The target is a bacterial general secretion pathway GspH domain-containing protein.

Target sequence: MAVMTLFVTMAMPRFRDKLDLDLKRQARMLSGTIRFLYNQAAVKNKTYRLHYDLDKQTYWVESSAKHIRLSETTHSKSPWDKDEKPKSSFTEDKEFLKKPVELRKKIKFKDIKTEASSLPITSGAAYTHFFPHGYAEQTQIRLETEKGKIFTIVVQPLTGMAKVYDHDLKE

Starting minibinder sequence: MEEKNIARLRRVFKDEDEEYIETPINMLRVMMKDAMPFVGSGEQLRRAYLQAYRFLKRIFGPPGAEEEDEEEE

Modelled complex:
Amino acid sequence: MAVMTLFVTMAMPRFRDKLDLDLKRQARMLSGTIRFLYNQAAVKNKTYRLHYDLDKQTYWVESSAKHIRLSETTHSKSPWDKDEKPKSSFTEDKEFLKKPVELRKKIKFKDIKTEASSLPITSGAAYTHFFPHGYAEQTQIRLETEKGKIFTIVVQPLTGMAKVYDHDLKE
Amino acid sequence: MEEKNIARLRRVFKDEDEEYIETPINMLRVMMKDAMPFVGSGEQLRRAYLQAYRFLKRIFGPPGAEEEDEEEE
């Protein structure tokens, strides 16, 4: 039994190193994209948002040709439009990210908590909005590997900083 | 001039795979495209590239890359 154990021991650190490296790369890419969009919203004088798909493990950039107030990002709709889903003024913006970015293998969104939701979002769509007057929607993003390692990204509203923590943040 | 600044970015990201580095390179190109209407001289163009490069190095670079001062004319 010792021979098999030795062989497994030699291989396991290599797998963990790759997965940990991919988690770090993913967190840096996402946090860098957040900081970039914060800056670009002011530069272009337009509203951007980062669209996260927690079912497909992808994210992409959307933008609006119109100025959007923060209150309008909470899924408000007019009373006369009750039978249809509200039409978003956001469309996919392929200028910065040419296509939806897939999270690296064996990495997923664990959850995303935004100002628009009182509870963490674990499936479906989530958003971080970036407004042209120097405000980014407060967002907490947890990335998780299949081995249970978590990196947490926290978007700070008035600076656009996206801090990366190499652990789960508890309350 | 563009090739020189792309090479600078690639050097910052020398330990990263191509999937990682294609995004900041594309962002550099977009930032320069946006700046071109406001650039009236070769000196202004060089400064615009340097500013875009430093910004992208700061936000996508590894820890410590911010402290590197690479002066290339």

All structures and effects on binding described here come from computer modelling, not from measurement.

## Mutant 1: positions 59 and 61

The binder mutations I59->N and G61->A are favored by the calculation over the starting design. In helix 3, I59 lies against target G32, R35 and F36, whereas the polar N59 touches only R35 and hydrogen-bonds to it. In the following loop, A61 turns a glancing contact with target R28 into a backbone hydrogen bond. Either bond may contribute, and this mutant becomes the reference.

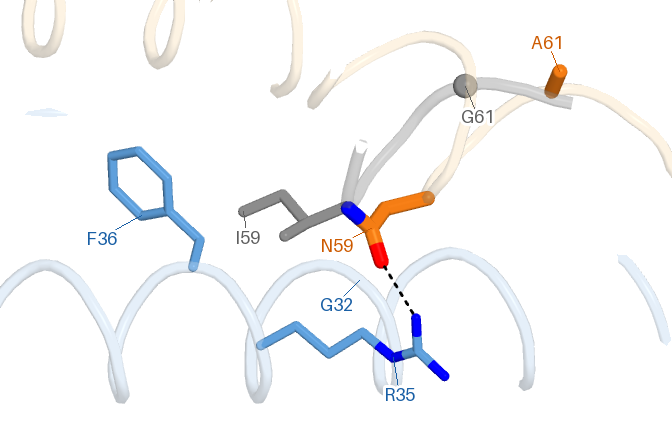
I59->N and G61->A near target G32, R35 and F36, with old side chains gray, new ones orange and target residues blue. Each close-up shows one of several predicted models, with close polar atoms joined by dashes; some don't hold up in repeat predictions, and the text doesn't count them.

## Mutant 2: positions 14 and 23

K14->F with T23->M is expected to hurt substantially. Loop position 14 has no stable target contact either way, and M23 in helix 2 meets target M29 and L97 just as threonine does. Nearby, binder D17 loses its salt bridge to target R104 and E16 takes it over, so the loop may be displaced. The reference stays.

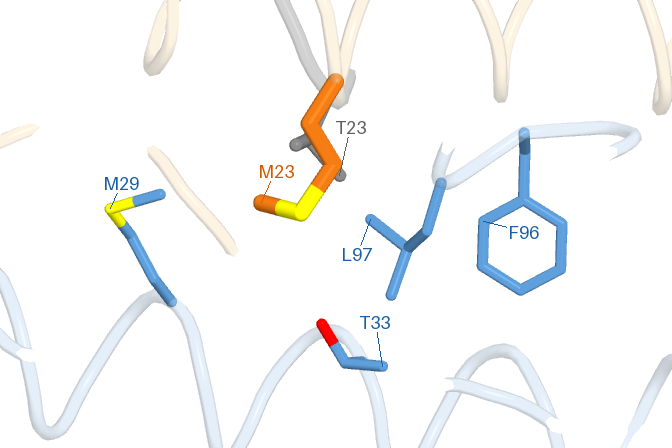
T23->M beside target M29, T33, F96 and L97.

## Mutant 3: positions 27 and 60

M27->T with F60->L is strongly disfavored, and the model cannot place the binder reliably. In the reference, M27 in helix 2 covers target T33, F36 and F96, while F60 in helix 3 rests on target M29 and G32. Shrinking both side chains probably leaves this largely nonpolar patch underfilled.

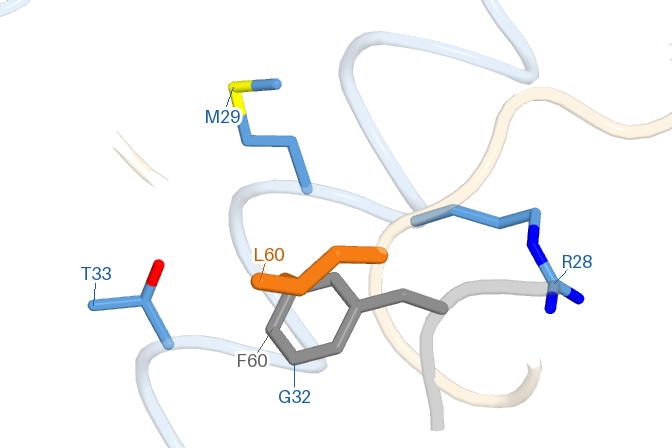
F60->L beside target R28, M29, G32 and T33.

## Mutant 4: positions 16 and 55

E16->L with F55->L is expected to give a much weaker binder. Leucine at loop position 16 touches target R25 but cannot keep the glutamate's salt bridge. In helix 3, F55 lies against target R35 and F36, while L55 only grazes target N39. Losing either the charge pair or the aromatic contact could account for the drop.

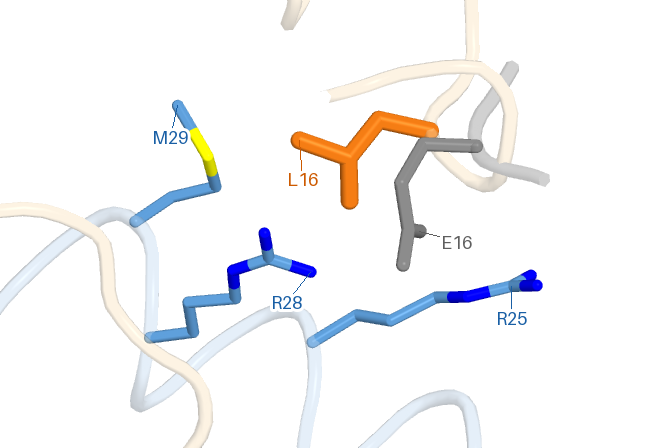
E16->L beside target R25, R28 and M29.

## Mutant 5: positions 14 and 71

K14->M with E71->K is predicted to be very harmful, leaving no dependable binding pose. Neither loop residue K14 nor E71 in helix 4 touches the target consistently in the reference, so the contacts do not explain the result.

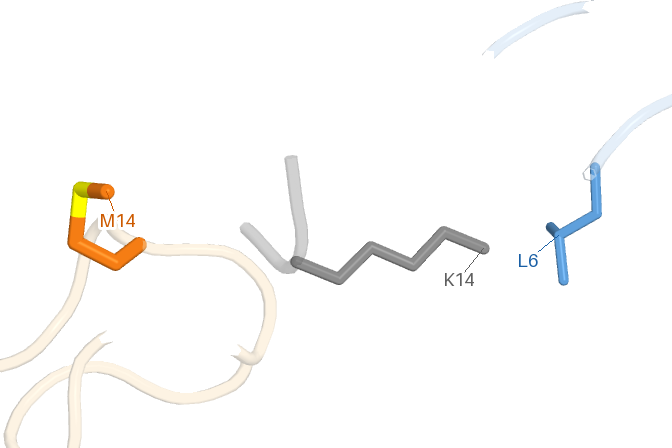
K14->M with target L6, the mutant overlaid on the reference pose.

## Mutant 6: positions 27 and 31

The calculation strongly disfavors M27->A with M31->F and finds no convincing complex. Both helix 2 methionines contact target F36. Alanine probably cannot span the surface that M27 covers, and a rigid ring at 31 may fit less easily than a flexible methionine.

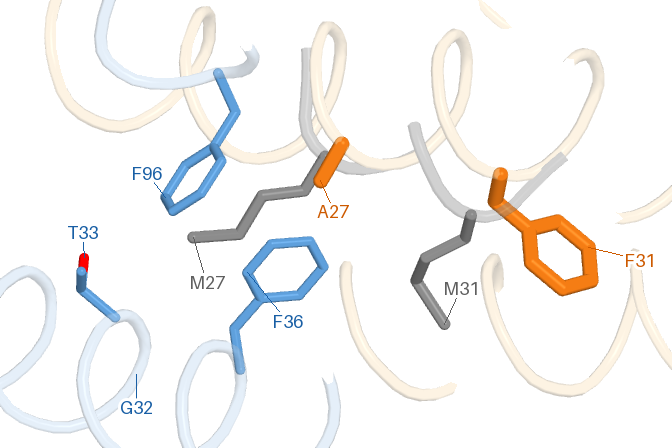
M27->A and M31->F near target G32, T33, F36 and F96, overlaid on the reference pose.

## Mutant 7: positions 26 and 60

N26->L with F60->E is expected to hurt badly, and the binder's placement becomes uncertain. N26 in helix 2 hydrogen-bonds to the backbone of target F96, which a leucine side chain cannot do. Glutamate at 60 would put a charge against target M29 and G32, a likely poor match.

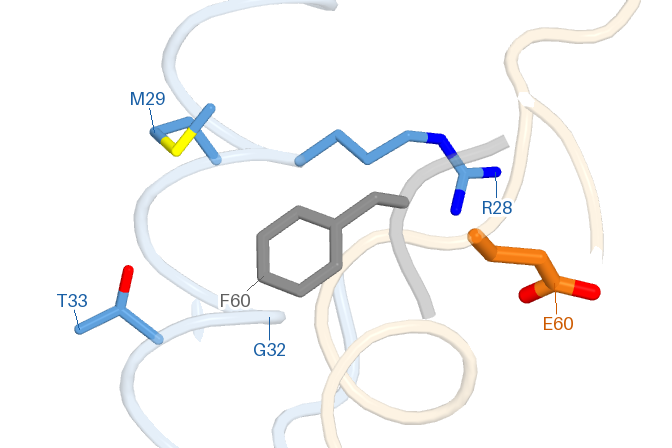
F60->E near target R28, M29, G32 and T33, overlaid on the reference pose.

## Mutant 8: positions 16 and 20

A much weaker binder is expected from E16->M with Y20->F. Like leucine, methionine at 16 touches target R25 without a salt bridge, reinforcing the case for an acid here. In helix 2, the ring at 20 keeps target M29 but trades R25 and R28 for Q26 and R104, which may also matter.

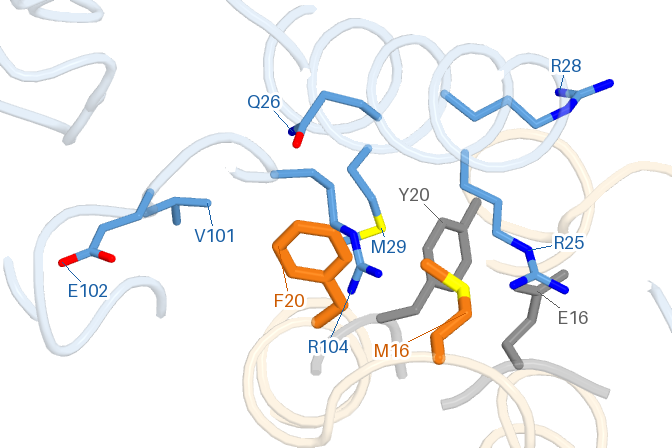
Y20->F and E16->M among target R25, Q26, R28, M29 and R104.

## Mutant 9: positions 15 and 34

D15->T with D34->W is predicted to be very harmful, with no reliable pose. Loop residue D15 only brushes target R25, but D34 in helix 2 hydrogen-bonds to target Q40, touches V43 and forms a salt bridge with K44. A bulky, neutral tryptophan seems ill suited to that mostly polar site.

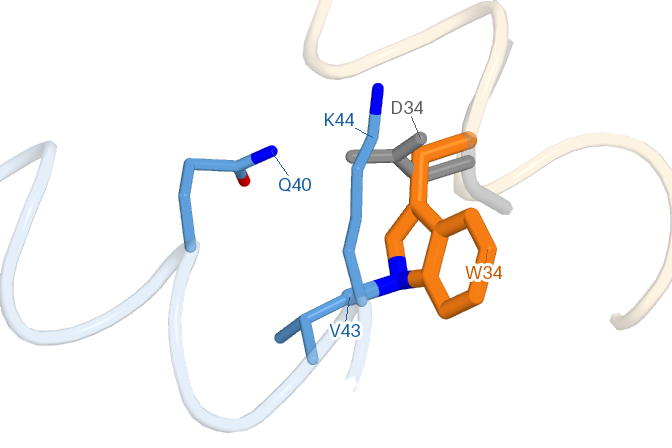
D34->W beside target Q40, V43 and K44.

## Mutant 10: positions 24 and 53

P24->V with Y53->F is expected to help. P24 in helix 2 just grazes target M29, and neither V24 nor either ring at 53 in helix 3 makes a lasting target contact. The gain is probably indirect, perhaps because removing proline lets helix 2 settle differently. Binder N26 gains a hydrogen bond to the target E95 backbone, V30 reaches target F96, and the F60 backbone bonds to target R28, although some packing on target F96 and L97 is lost. This mutant is the new reference, with N59 and A61 retained.

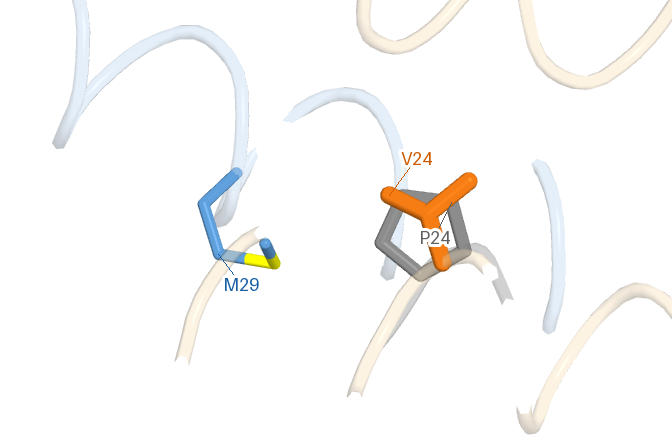
P24->V beside target M29.

## Mutant 11: positions 17 and 26

D17->T with N26->V is disfavored by the calculation. Loop residue D17 forms a salt bridge with target R104, while threonine makes no stable contact. V26 lies against target F96 and K98 but gives up the asparagine's hydrogen bonds to the E95 and F96 backbone. The new packing apparently does not repay these polar losses.

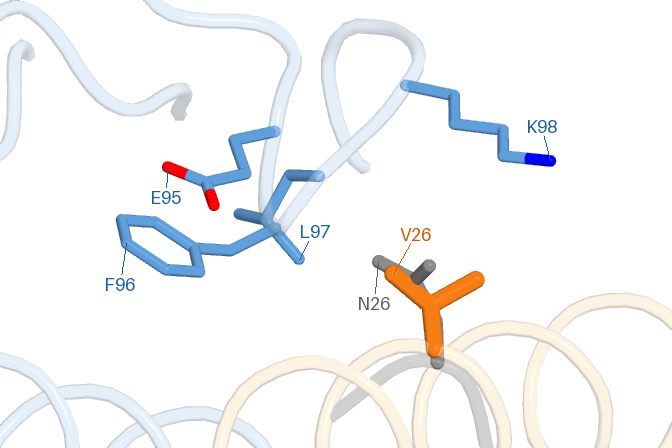
N26->V beside target E95, F96, L97 and K98.

## Mutant 12: positions 20 and 34

Y20->L with D34->N is expected to make a far weaker binder. L20 keeps target M29 but no longer reaches R25. N34 preserves the contacts with target Q40 and V43 yet loses the salt bridge to K44. This suggests that the charge at 34 matters, though the change at 20 may share the cost.

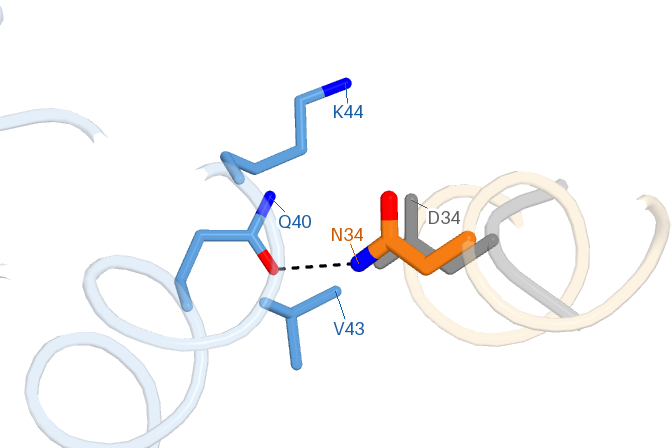
D34->N beside target Q40, V43 and K44.

## Mutant 13: positions 19 and 59

The calculation strongly disfavors E19->P with N59->S. E19 in helix 2 has only a marginal contact with target K99, which proline loses. S59 still touches target R35 and adds a backbone hydrogen bond to it. Proline may disturb helix 2, since binder Y20, N26 and V30 each lose a contact.

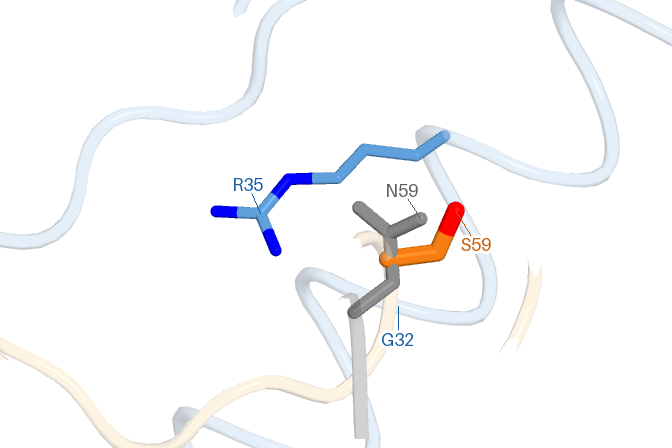
N59->S beside target G32 and R35.

## Mutant 14: positions 27 and 60

M27->R with F60->H is predicted to be very harmful, and no trustworthy pose emerges. Arginine would bring a charge to target T33 and F36, where M27 sits. Histidine is smaller and more polar than the F60 ring lying on target M29, G32 and T33. Both changes probably work against this hydrophobic patch.

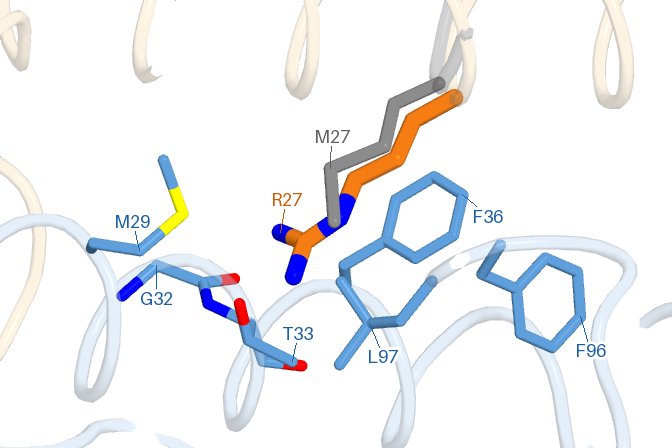
M27->R near target M29, G32, T33, F36 and F96, overlaid on the reference pose.

## Mutant 15: positions 30 and 60

V30->N with F60->R is expected to hurt severely, again leaving the pose unresolved. V30 in helix 2 nestles against target F36, E95 and F96, where the two rings likely prefer a nonpolar neighbor. Arginine at 60 would add a charge near target R28.

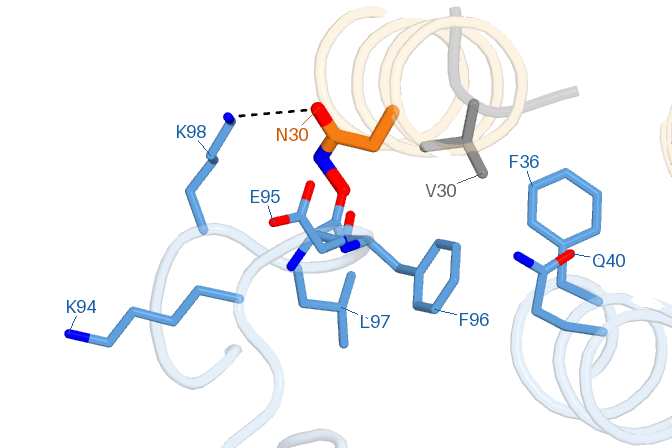
V30->N near target F36, Q40, E95 and F96.

## Mutant 16: positions 20 and 60

Y20->P with F60->L is expected to be a weaker binder, so the reference stays. P20 only skims target M29 and R104. L60 keeps target M29 and G32 but loses T33 and the backbone hydrogen bond to R28. Leucine at 60 is thus compatible with a bound pose, which hints that M27->T contributes to the larger drop in mutant 3. The penalty is also milder than in the mutants carrying F20 or L20, suggesting that their accompanying mutations at 16 and 34 matter.

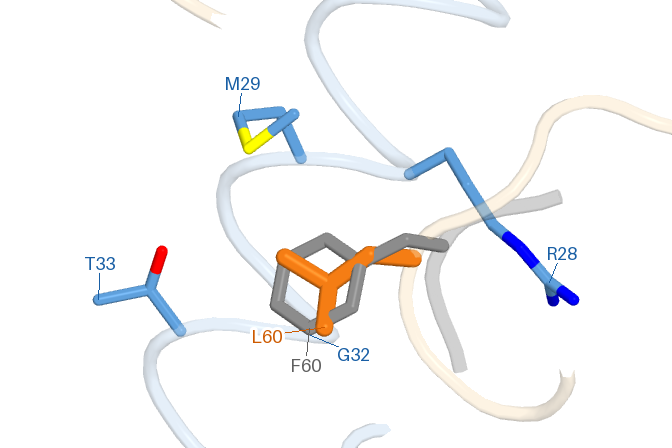
F60->L beside target R28, M29, G32 and T33.

## The best design and what the target wants

Mutant 10 is the best overall, carrying P24->V, Y53->F, I59->N and G61->A. It has a confidently modelled interface and is expected to be a much stronger binder than the starting design.

Final sequence: MEEKNIARLRRVFKDEDEEYIETVINMLRVMMKDAMPFVGSGEQLRRAYLQAFRFLKRNFAPPGAEEEDEEEE

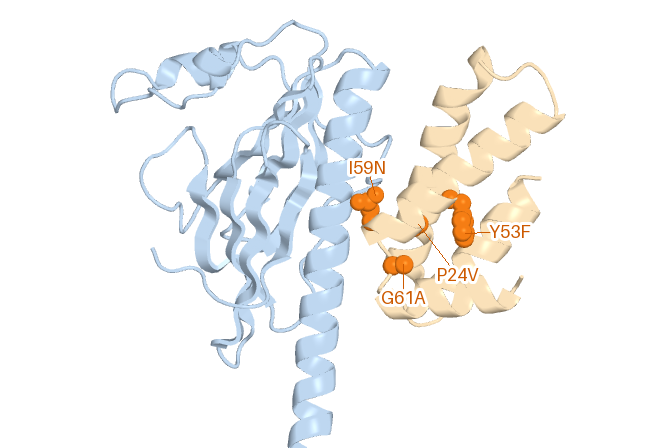
The final complex, with the target pale blue, the binder pale orange and side chains that differ from the start as orange spheres.

The predictions favor a hydrophobic center, with binder M27, V30, M31 and F55 around target F36, and binder F60 over target M29, G32 and T33. Around it they favor acids at binder 16, 17 and 34, paired respectively with target R25 and R28, R104, and K44. Binder N26 supplies hydrogen bonds to the target E95 and F96 backbone, Y20 covers target R25 and M29, and N59 sits against target R35.

The calculations argue against shrinking the central side chains or making them polar, neutralizing the acids, and introducing proline into helix 2. Positions with little target contact also deserve care, since they figure in both gains and large losses. Every mutant changes two residues, so each single-position preference remains an inference.